# Side-chain replacements in a minibinder against a DUF503 protein

The target is a DUF503 domain-containing protein from a candidate division WOR-3 bacterium.

Target sequence: MTVNLLIIDCLCGNGHSLKDKRRFLNSLFAQLKKEFNISIVEIDYQDLWQRSKLAICFVNNSSENSFKTKNNLLKFLENYPNFTILDYHYQKLY

Starting binder sequence: PTDEELREIVRRMVAAVAKRDGPELLRRANAAAARSDDPEIGRLPEAGRFIIKKINEAVDQVIAAGDYTEAEKLRIEDLARSLAIRLMYSMLQ

This is the structural model for those sequences.
């Protein structure tokens, strides 16, 4: 069993309000949860219209599967319209 | 291959992409900046999409040209993604 943390620093959406950003993130979170068994939340920049820091937590049954899931999450985000990864950090907690 | 050999393969691949595709990356980033109210932020999405596309194409070629295990392929992809982000910032500075 592994417990994994992926932190994403990002630009999200092209909106002109916090409401636009919330709508964008809610849609992104819903699509991520359909594709992946994860927990996700915004952990910083809540007051900025286009900047966000996202925390993703997930469990897996092996380090190999955890690394595969991490890569697939990053691939999904790389291809998501109006989402730009500025940096990321991955840490296996267990 | 050892992990250090994989790192070197990826470094050479990224250097080749930077040399070949760097001018177009800058041209696209500058065009996006010119259309933006905040040029510093406005160029990042276009630069990111372009460099990730070019790096992923190069990764596919490297993987196809070699005989890598699944673990090695995942390692190559991870190393390439990390270096692509750094390359984008280096070229836009």

All structures and binding outcomes described here are computed predictions, and none is an experimental measurement.

## I85T

The first mutant places threonine at binder I85, a helix 3 residue that rests against target Y88. With I85T, the binder likely ranks far below the starting design, which remains the template (the best design so far, on which each mutant is built). No reliable bound arrangement emerges. Threonine is smaller and more polar, and probably covers the aromatic ring poorly.

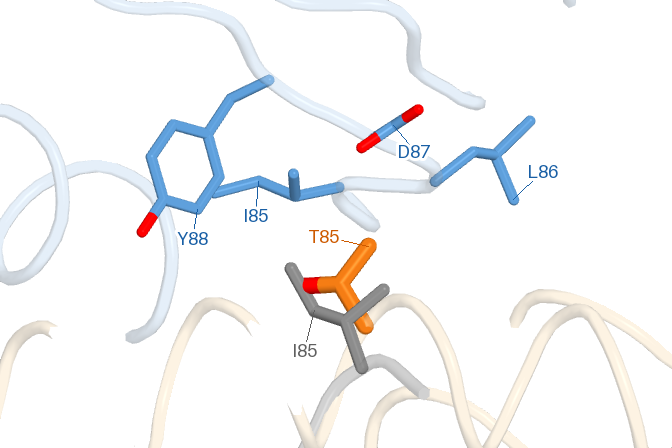
I85T near target L86, D87 and Y88, with the old side chain in gray, the new one in orange and target residues in blue. The close-ups each come from a single predicted structure, whose polar contacts are dashed; the discussion ignores those that don't recur across predictions.

## R81E

R81E reverses the charge of a helix 3 arginine that lies against target L74 and Y88 and forms a salt bridge with target E78. The replacement is predicted to hurt binding severely. The mutant cannot be placed with confidence, plausibly because glutamate repels E78 and offers less packing surface.

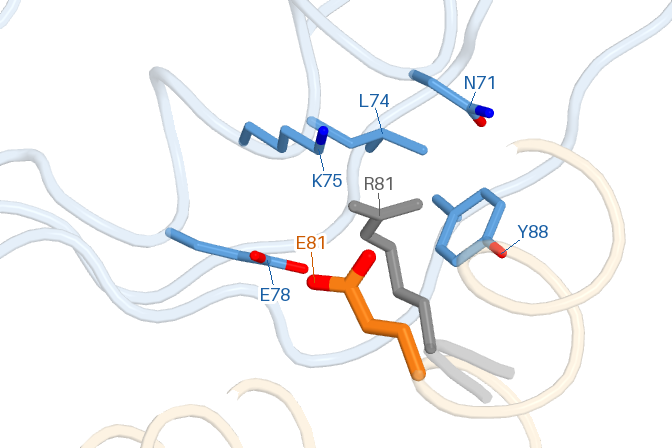
R81E overlaid on the template's pose, with target L74, E78 and Y88.

## I52T

In helix 2, I52T replaces an isoleucine that touches target E78. The mutant is expected to bind better and becomes the template. T52 still touches E78, while the salt bridge from binder E77 to target K75 is lost. A small polar residue may be a better neighbor for the carboxylate than a purely hydrophobic one.

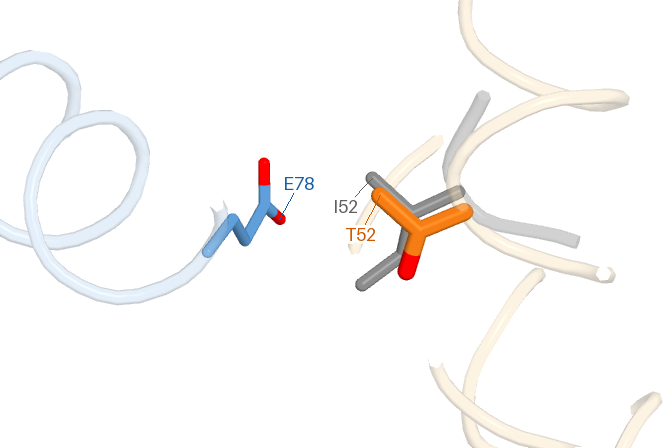
I52T beside target E78.

## L44I

L44I shifts the branch point of a helix 2 side chain that contacts target L11 and L86. The computed verdict is neutral, and the template keeps L44. Isoleucine reaches the same two leucines, suggesting that this hydrophobic patch accepts either shape.

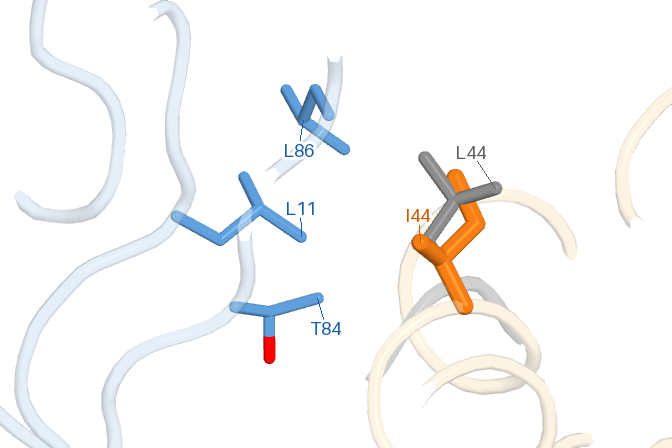
L44I with target L11, T84 and L86.

## D78S

Serine replaces binder D78, which sits in helix 3 against target F67 and pairs with the charge of target K70. The mutant likely ranks far below the template as a binder. Its position on the target is uncertain, and loss of the salt bridge is a reasonable explanation.

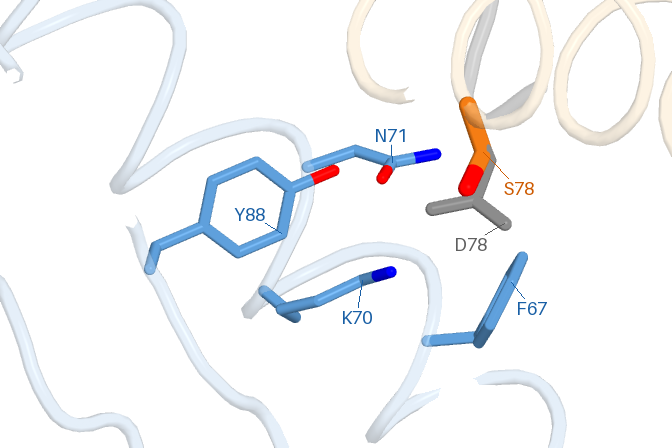
D78S superimposed on the template's pose, near target F67, K70 and Y88.

## L74R

Binder L74, in helix 3, contacts target K68 and makes a backbone hydrogen bond to target N71. Replacing it with arginine is predicted to weaken binding greatly. No dependable complex results. Arginine probably disturbs the nonpolar packing and also brings positive charge close to K68.

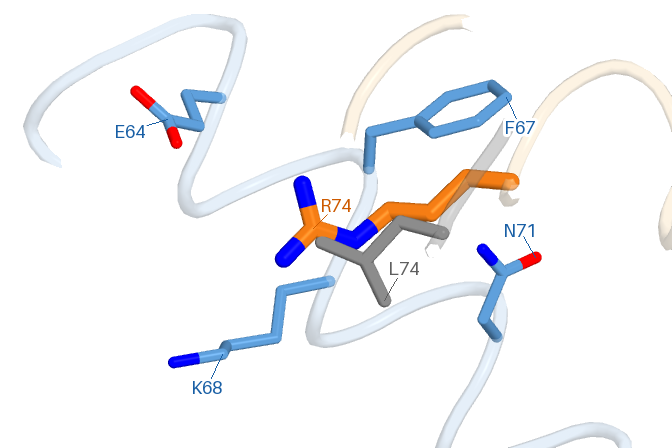
L74R among target E64, F67, K68 and N71.

## D78E

D78E keeps the charge but lengthens the binder side chain that meets target F67 and K70. This mutant is expected to be much less able to bind. It has no well-defined docking position, which suggests that the salt bridge and nearby packing depend on the shorter reach of aspartate.

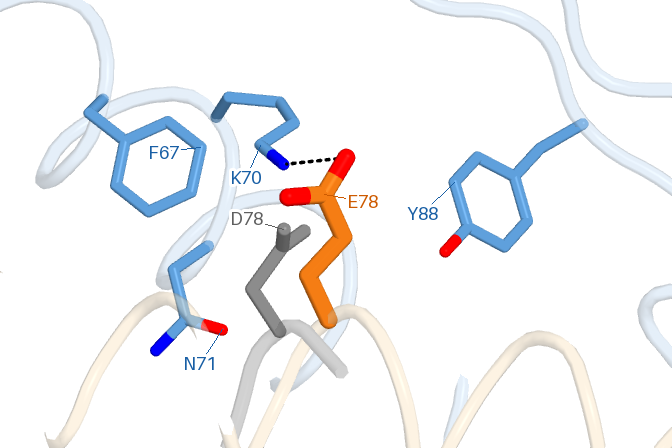
D78E with target F67, K70 and Y88.

## R81W

R81W puts an aromatic residue where the binder's arginine contacts target L74, E78 and Y88 and forms an ion pair with E78. The predicted result is a large loss. The bound geometry is unresolved. Tryptophan cannot supply the ion pair, and its rigid ring may fit badly in space suited to a flexible chain.

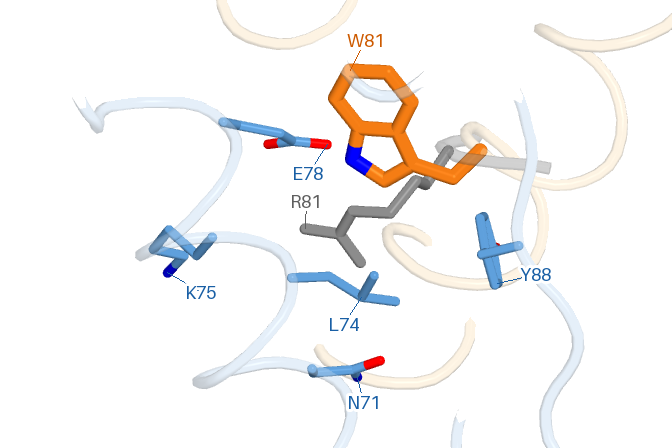
R81W laid onto the template's pose, beside target L74, E78 and Y88.

## D78P

D78P introduces proline into helix 3, in place of the aspartate that engages target F67 and K70. With this replacement, the binder likely falls far below the template. No trustworthy pose is found. Proline removes the charge and, lacking a backbone amide hydrogen, may also distort the helix.

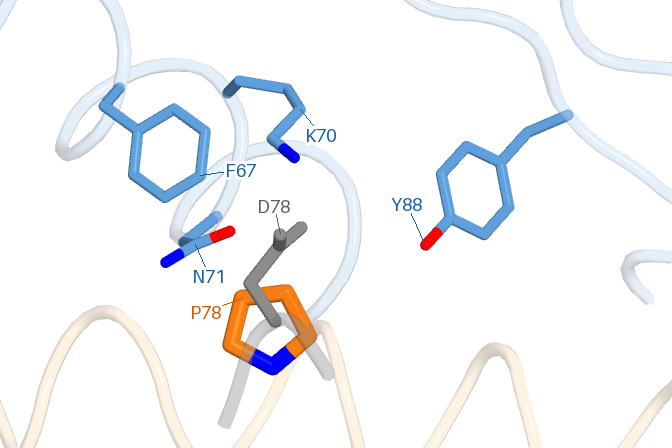
D78P overlaid on the template's pose, with target F67, K70 and N71.

## Y89F

Y89F removes the hydroxyl from a helix 3 tyrosine that hydrogen-bonds to the backbone of target L86. The replacement is predicted to help binding and joins T52 in the template. F89 packs against L86 without the hydrogen bond. That bond may have returned too little to offset the cost of stripping water from the hydroxyl.

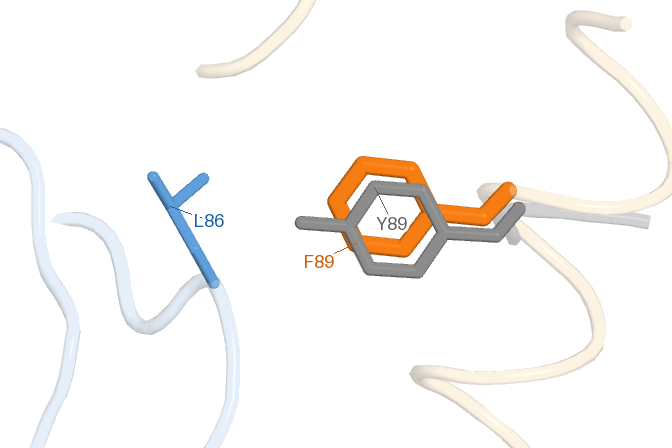
Y89F next to target L86.

## E77D

E77D shortens a helix 3 glutamate that only grazes target N71 and K75. The mutant is expected to bind far less well, so E77 stays. D77 nevertheless forms a salt bridge with K75, and the contacts do not explain the loss.

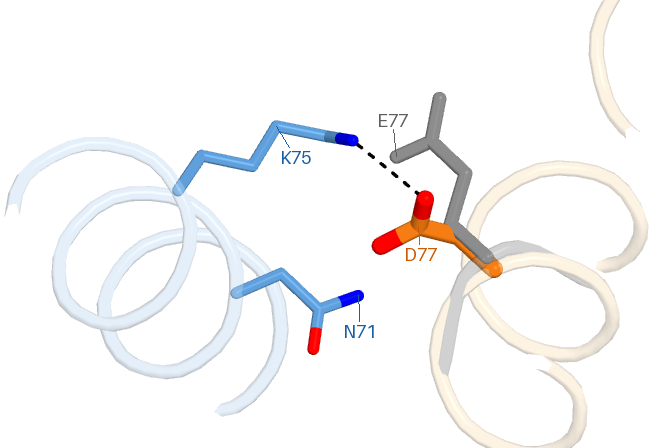
E77D with target N71 and K75.

## L74Q

Glutamine replaces binder L74, which in this template lies against target F67 and K68 and keeps its backbone hydrogen bond to N71. The computed verdict is a heavy loss. The mutant has no convincing placement on the target. Since neutral glutamine and charged arginine both fare badly, the likelier common cause is the loss of leucine's hydrophobic packing.

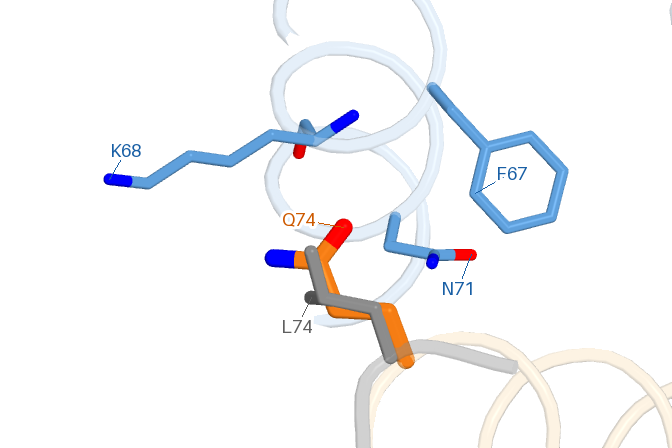
L74Q near target F67, K68 and N71.

## D78E on the F89 template

D78E recurs on a template in which the binder's aspartate hydrogen-bonds to target Y88 as well as engaging F67 and K70. The mutant likely ranks far below this template. Its pose is again uncertain, supporting the inference that length matters here along with charge.

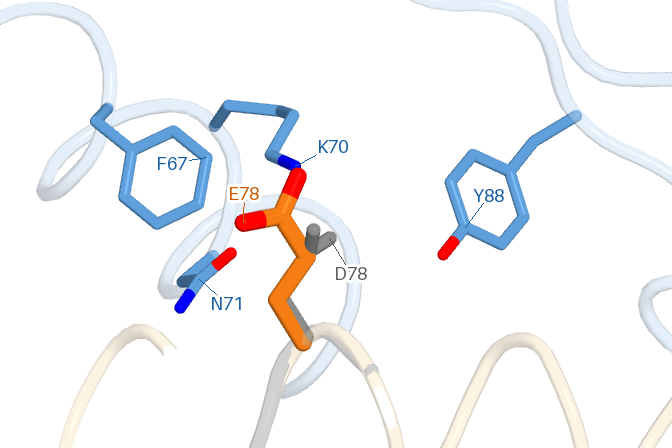
D78E superimposed on the template's pose, with target F67, K70 and Y88.

## F89P

F89P exchanges the helix 3 ring that rests on target L86 for proline. The replacement is predicted to hurt binding, and F89 is retained. P89 makes no persistent contact with the target, so lost packing probably contributes, perhaps with some disturbance of the helix end.

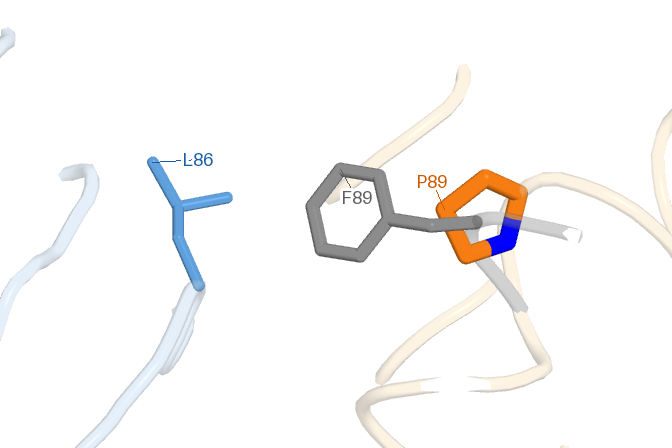
F89P beside target L86.

## I85M

I85M substitutes a longer, unbranched hydrophobic residue for the binder isoleucine that contacts target Y88. The mutant is expected to be far less able to bind. No reliable complex is obtained. Taken with I85T, this suggests that the site needs both the shape and the nonpolar character of isoleucine.

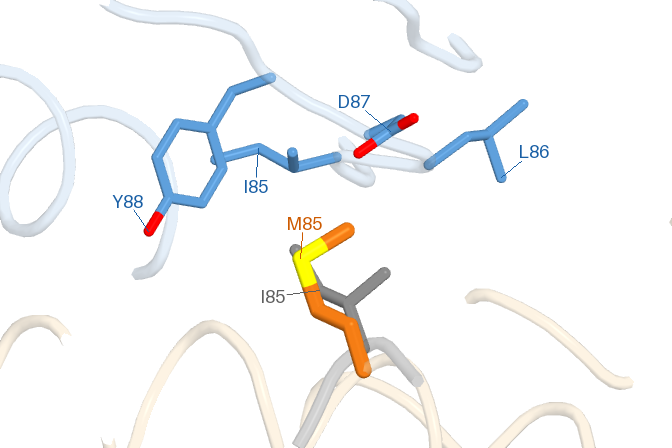
I85M near target L86, D87 and Y88.

## P45M

Methionine replaces binder P45, a helix 2 residue touching target L11. The predicted result is a gain, and M45 enters the template. It keeps the L11 contact and reaches target N82, while binder I41 gains a contact with target Q50. The longer side chain probably extends the packing, and removing proline may also favor the helix.

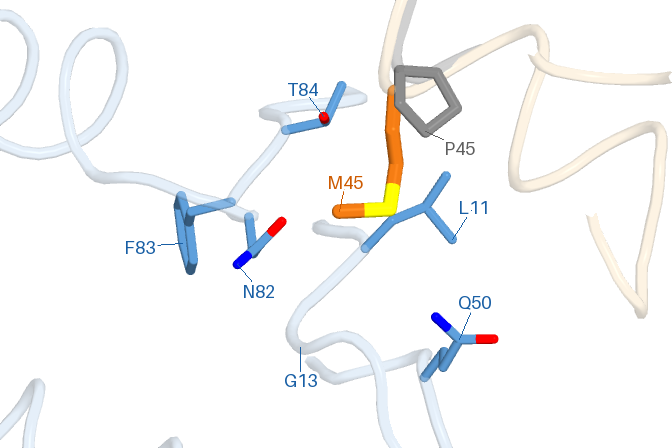
P45M with target L11, Q50 and N82.

## D37R and M91L

This mutant carries two replacements. D37R alters a binder loop residue that hydrogen-bonds to target H16, and M91L alters a helix 3 residue with no lasting target contact. With both, the binder likely ranks above the template, and both are kept. R37 hydrogen-bonds to H16, packs against it and adds a hydrogen bond to the backbone of target N14, whereas L91 still lacks a steady partner. Arginine's reach offers a plausible explanation, but neither replacement is tested alone, so the gain belongs to the pair.

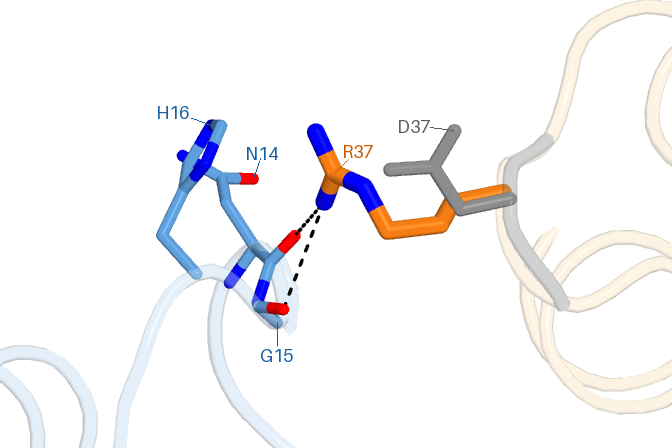
D37R beside target N14, G15 and H16.

## The design with D37R, P45M, I52T, Y89F and M91L

The best design carries these five replacements. It is predicted to bind far better than the starting design, and its interface is modelled with confidence.

Final binder sequence: PTDEELREIVRRMVAAVAKRDGPELLRRANAAAARSRDPEIGRLMEAGRFITKKINEAVDQVIAAGDYTEAEKLRIEDLARSLAIRLMFSLLQ

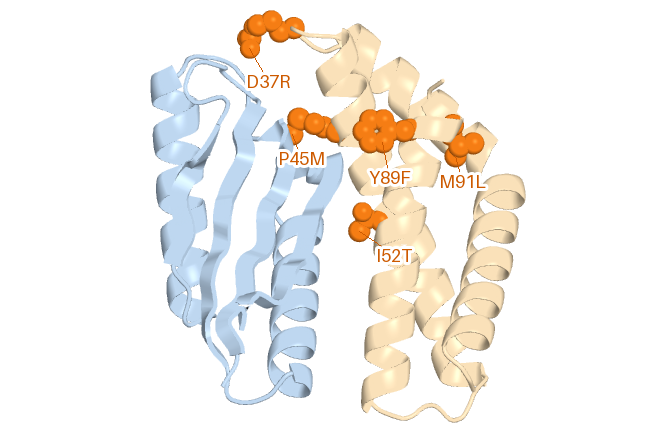
The whole final complex, with the target in pale blue, the binder in pale orange and side chains that differ from the start as orange spheres.

## What the target wants from a binder

The predictions favor a closely fitted core on binder helix 3. This comprises leucine at 74 against target F67, K68 and N71, aspartate at 78 paired with target K70, arginine at 81 paired with target E78, and isoleucine at 85 against target Y88. Glutamate is preferred to aspartate at binder position 77, where it pairs with target K75 in the final complex. At position 89, phenylalanine suits target L86 better than tyrosine or proline.

On binder helix 2, the predictions favor hydrophobic residues around target L11: leucine or isoleucine at 44 and methionine at 45, alongside the unvaried I41. Target E78 has polar neighbors in the preferred binder T52 and in binder N56, which hydrogen-bonds to it in the final complex. Arginine at binder position 37 extends the interface to the target's N14 and H16 loop, although it is supported only in combination with L91.

The predictions argue against polar residues at binder position 74, loss of the native charge at 78 or 81, and proline at 78 or 89. They also disfavor E77D, D78E and I85M, which indicates that on this face of the target, matching charge or hydrophobicity is not enough without matching length and shape.